Q: The target is a DUF1120 domain-containing protein from Pseudomonadota: MKKVLALTLLSCAALSAGTANAQSAEIRVTGKIVPDACQASFSNGGNVDYNVISSDKLKNDLVTKLEPRRLSLSVTCNAASKVSLKMTDNRSGTAAGGAGDGYDFGLGGKNTGSYTLELASATSDGDAATVLTDTSGDGTWTNDLTGFKADGSFRKSFATGAATTPGAYATVTSDIVVSPVINKLSELDIGQGIDLDGSATLELAYL

The starting antibody Fv, with heavy (HC) and light (LC) chains each numbered sequentially, is: VH: QVQLVQSGAEVKKPGASVKVSCKAFGYTFTDYGIHWVRQAPGQGLEWVGWIKTDDGETNYAQKFQGRVTMTRDTSISTAYMELSRLRSDDTAVYYCARDHENVDLFDIWGQGTMVTVSS VL: DIQMTQSPSSVSASVGDRVTIACRASESIGQYLNWYQQRPGKAPQLLIYAKAFLMSGVPSRFSGSGSGTDFTLTINSLQPEDFATYYCQQVQKGIATFGGGTKLEIK

A: All structures and outcomes here come from computation, not from laboratory measurement.

Q: What does LC G30S/Y49K do?

A: It is predicted to bind far worse than the start, our template, and has no reliable pose. In the template, the LC G30 backbone hydrogen-bonds to target E118, while framework residue LC Y49 rests against target L62 and V63 and hydrogen-bonds to the latter's backbone. Lysine probably suits that nonpolar patch poorly.

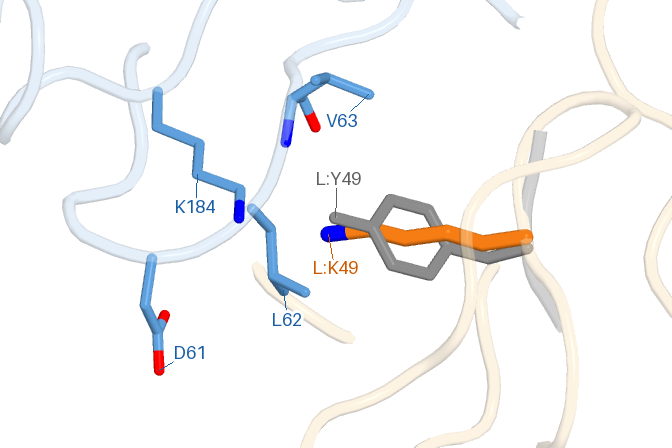
LC Y49K, with the old side chain gray, the new one orange, and target residues, including L62 and V63, blue. Throughout, dashed lines are the polar contacts of just the one model drawn; only those that persist from model to model count as bonds in the text.

Q: What about HC D104E with LC Y49I?

A: Predicted binding is much worse, with no dependable pose. HC D104, in CDR-H3, normally forms a salt bridge with target K65. Glutamate keeps the charge but may reach too far, while isoleucine lacks tyrosine's ring and hydroxyl.

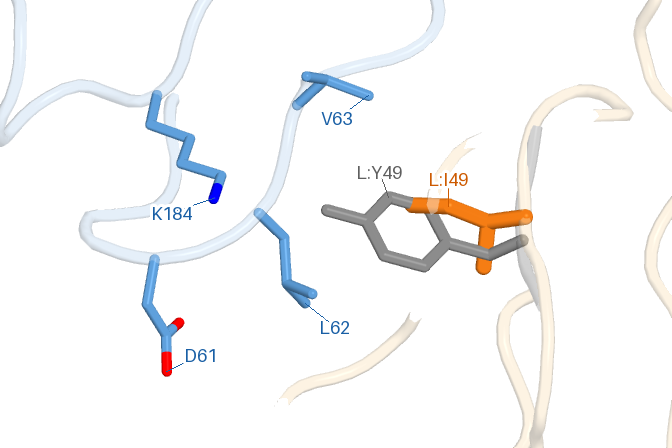
LC Y49I beside target L62 and V63.

Q: And HC D104E with LC G30Y/Y49F?

A: This mutant is also expected to bind far worse, and its placement is uncertain. Phenylalanine keeps the ring at LC 49 without the hydroxyl, and tyrosine may crowd CDR-L1 near target E118.

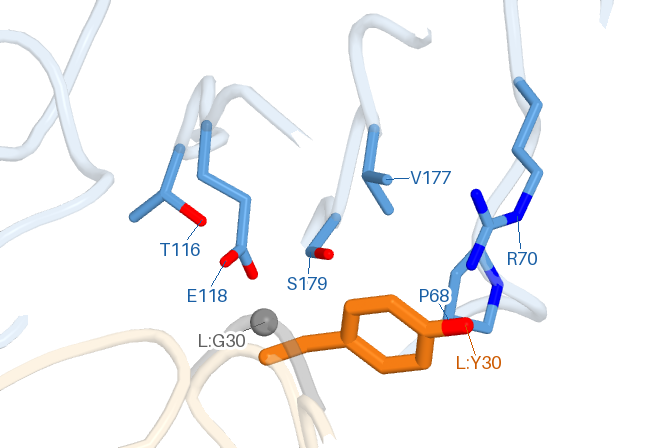
LC G30Y near target E118, V177 and S179.

Q: How does LC Y32V/V91W fare?

A: Far worse in predicted binding, without a trustworthy pose. The template's LC Y32 touches target K65, P68, S179 and P180 and hydrogen-bonds to the target backbone at L66 and P180, a reach valine probably cannot match. LC V91, in CDR-L3, bonds to target K65 through its backbone, which bulky tryptophan might displace.

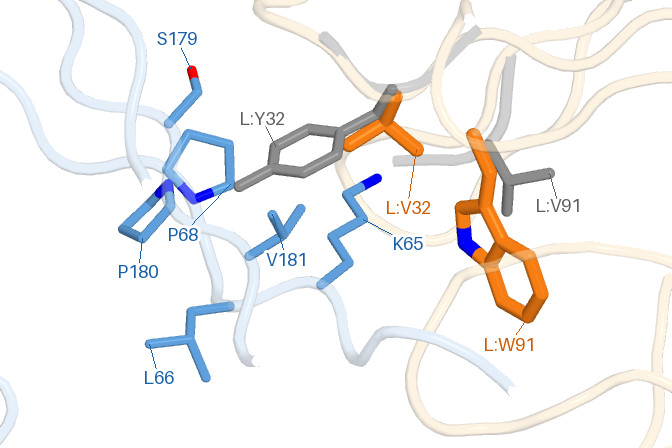
LC Y32V/V91W with target K65, P68 and P180.

Q: What happens with LC Y32W/Y49I?

A: It is predicted to bind much worse, and no clear pose emerges. Two tyrosines that combine packing with hydrogen bonds to the target backbone are gone, suggesting that hydrophobic bulk alone cannot replace them.

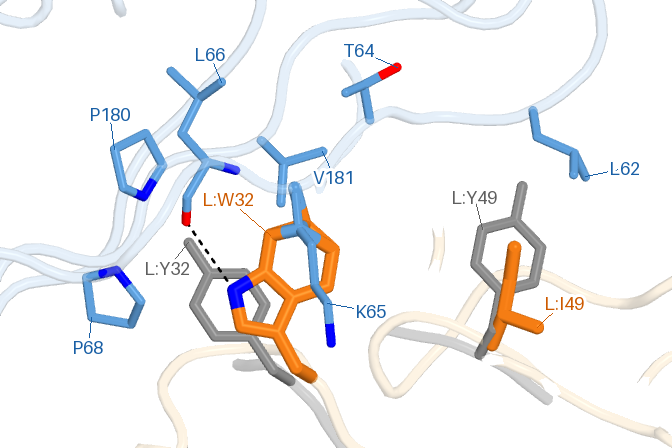
LC Y32W/Y49I with target L62, K65 and P180.

Q: And HC N102T/D104Q with LC S28K?

A: Modelled binding is far worse, with the pose unresolved. In the template, HC N102 hydrogen-bonds to the target K57 backbone, and LC S28 to target E118. Lysine could in principle pair with that glutamate, but neutral HC Q104 cannot keep the salt bridge to target K65.

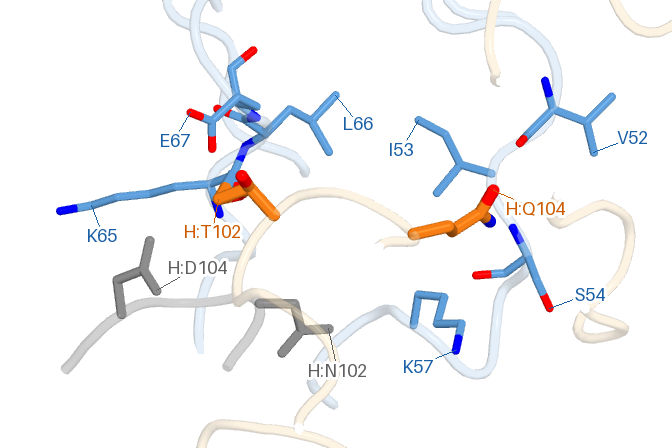
HC N102T/D104Q near target K57 and K65.

Q: What comes of LC I29R/Y49N?

A: It is expected to bind far worse and cannot be placed reliably. LC I29 only grazes target E118, so arginine may instead disturb the shape of CDR-L1. Asparagine offers target L62 and V63 little nonpolar surface.

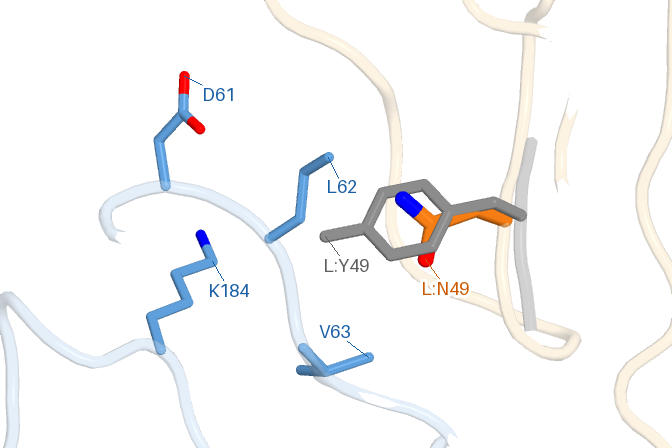
LC Y49N beside target L62 and V63.

Q: How about LC K51R/F53L?

A: This CDR-L2 pair is predicted to bind better and becomes the template. LC K51 touches target A99 and pairs with target D101; arginine gives up the former contact but bridges both D101 and D104 of the target. Leucine keeps target V63 and G98 while losing G97. Some contacts elsewhere go, including HC N102's bond to target K57. The added salt bridge may compensate, though neither mutation is tested alone.

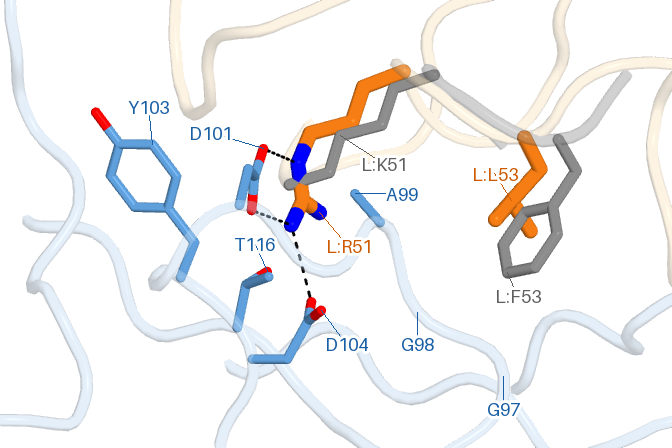
LC K51R/F53L with target G98, D101 and D104.

Q: What does LC Q31L/Y32W do?

A: The prediction is much worse binding. Leucine still touches target T116 but loses glutamine's hydrogen bond to the target S179 backbone. Tryptophan lies against target K65 and V181, without tyrosine's bonds to L66 and P180. LC Y49 also loses its hydrogen bond. This exposed target backbone seems to need well-placed polar partners.

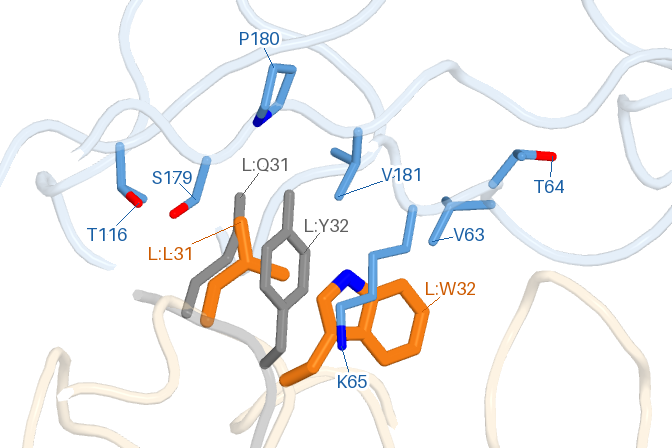
LC Q31L/Y32W with target K65, T116 and S179.

Q: And LC G30L/R51N/L53Y?

A: It is modelled to bind far worse, with no credible pose. Asparagine cannot form arginine's salt bridges to target D101 and D104. The other mutations add bulk, possibly too much, near target E118 and V63.

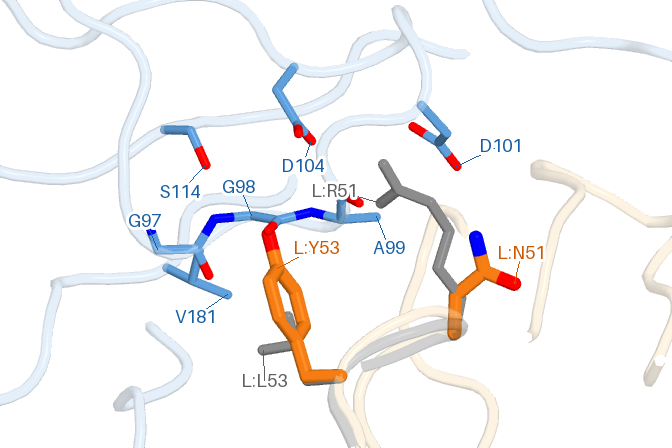
LC R51N/L53Y near target G98, D101 and D104.

Q: What about HC V103G with LC G30N/Y49L?

A: Expected binding is far worse, and the arrangement is uncertain. Glycine removes the side chain resting on target K59 and may loosen CDR-H3. Leucine keeps LC 49 hydrophobic, but without a hydroxyl for the target V63 backbone.

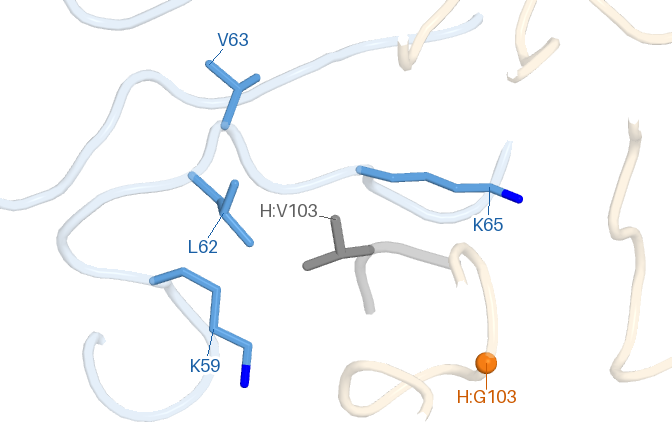
HC V103G near target K59 and L62.

Q: And HC D104H with LC G30K/A52G?

A: This mutant is predicted to bind much worse and lacks a convincing pose. Histidine removes the negative charge facing target K65, glycine drops the methyl touching target A99, and lysine may not fit at LC 30.

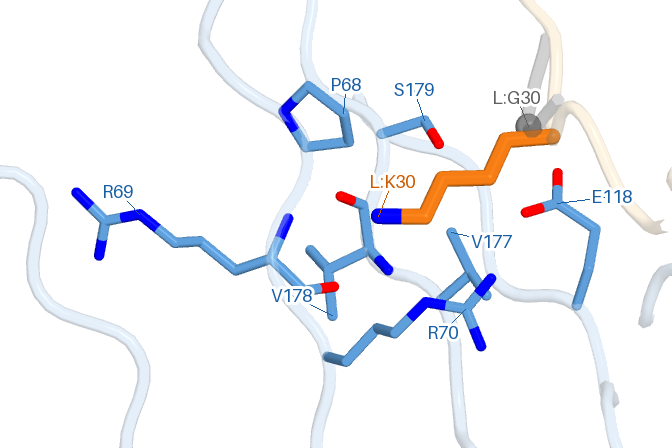
LC G30K near target R70, E118 and S179.

Q: How does HC H100A/L105I with LC R51K compare?

A: It is predicted to bind better and is carried forward. HC 100 loses its contacts with target K59 and L62, while HC 105, previously without a steady partner, now meets L62. The restored LC K51 regains target A99 and keeps only the D101 salt bridge, so bridging target D104 is evidently dispensable. Isoleucine's packing may contribute to the gain.

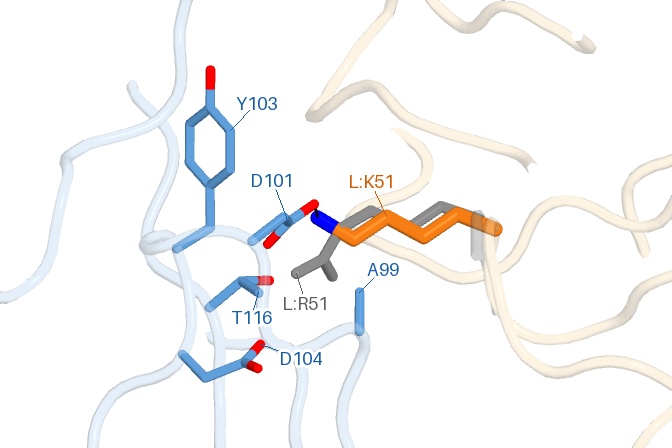
LC R51K with target A99, D101 and D104.

Q: What about HC A100V with LC K93E?

A: Predicted binding is better, making this the template. Valine reaches target K59, whereas alanine has no lasting contact. LC K93 only brushes target E67, and glutamate puts a like charge beside it, which does not explain a gain. The valine's packing may outweigh that repulsion.

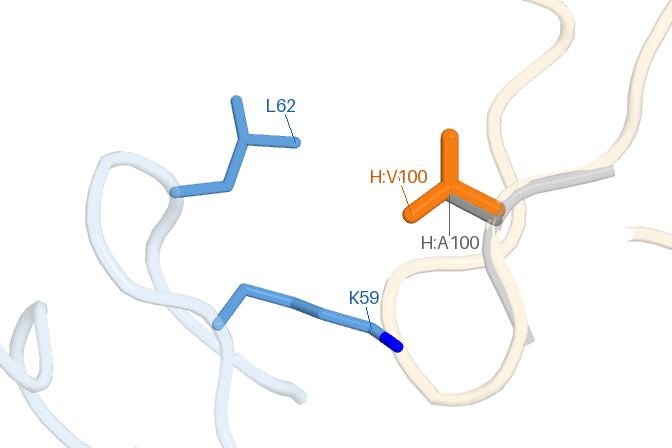
HC A100V with target K59 and L62.

Q: And HC E101D with LC G30K/A52M?

A: It is expected to bind far worse. LC K30 gains a salt bridge to target E118, and methionine touches target G100 as well as A99, but the pose shifts. HC 101 loses its backbone hydrogen bond to target K59, HC N102 its regained bond to target K57, and LC Q31 its contact with target T116. The larger side chains may push the antibody out of position.

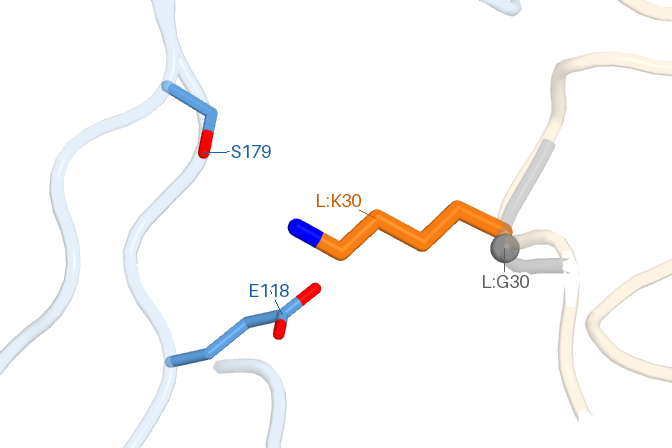
LC G30K with target E118 and S179.

Q: Which design ranks highest overall?

A: The one with HC H100V/L105I and LC F53L/K93E, predicted to bind far better than the start: VH: QVQLVQSGAEVKKPGASVKVSCKAFGYTFTDYGIHWVRQAPGQGLEWVGWIKTDDGETNYAQKFQGRVTMTRDTSISTAYMELSRLRSDDTAVYYCARDVENVDIFDIWGQGTMVTVSS VL: DIQMTQSPSSVSASVGDRVTIACRASESIGQYLNWYQQRPGKAPQLLIYAKALLMSGVPSRFSGSGSGTDFTLTINSLQPEDFATYYCQQVQEGIATFGGGTKLEIK

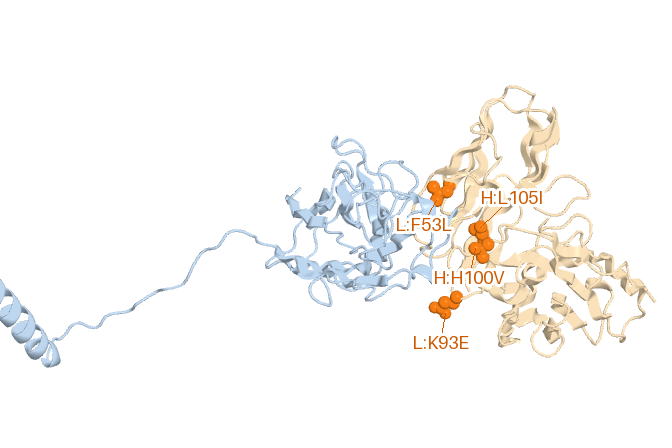
The final complex, with the target pale blue, the binder pale orange and side chains differing from the start as orange spheres.

Q: What does this target want from a binder?

A: Mutations always come in groups here, so individual preferences are inferences. The predictions favor side chains that both pack and hydrogen-bond to the target backbone: LC Q31 at target S179, LC Y32 at target L66 and P180, and LC Y49 at target V63. They also favor aspartate at HC 104 for target K65, and lysine or arginine at LC 51 for target D101.

Around these, medium-sized aliphatic residues appear to suit target K59, L62 and V63: valine at HC 100 and 103, isoleucine at HC 105 and leucine at LC 53. The predictions argue against replacing either tyrosine or HC D104, and against any enlargement of LC G30 tried here, even one that adds a salt bridge.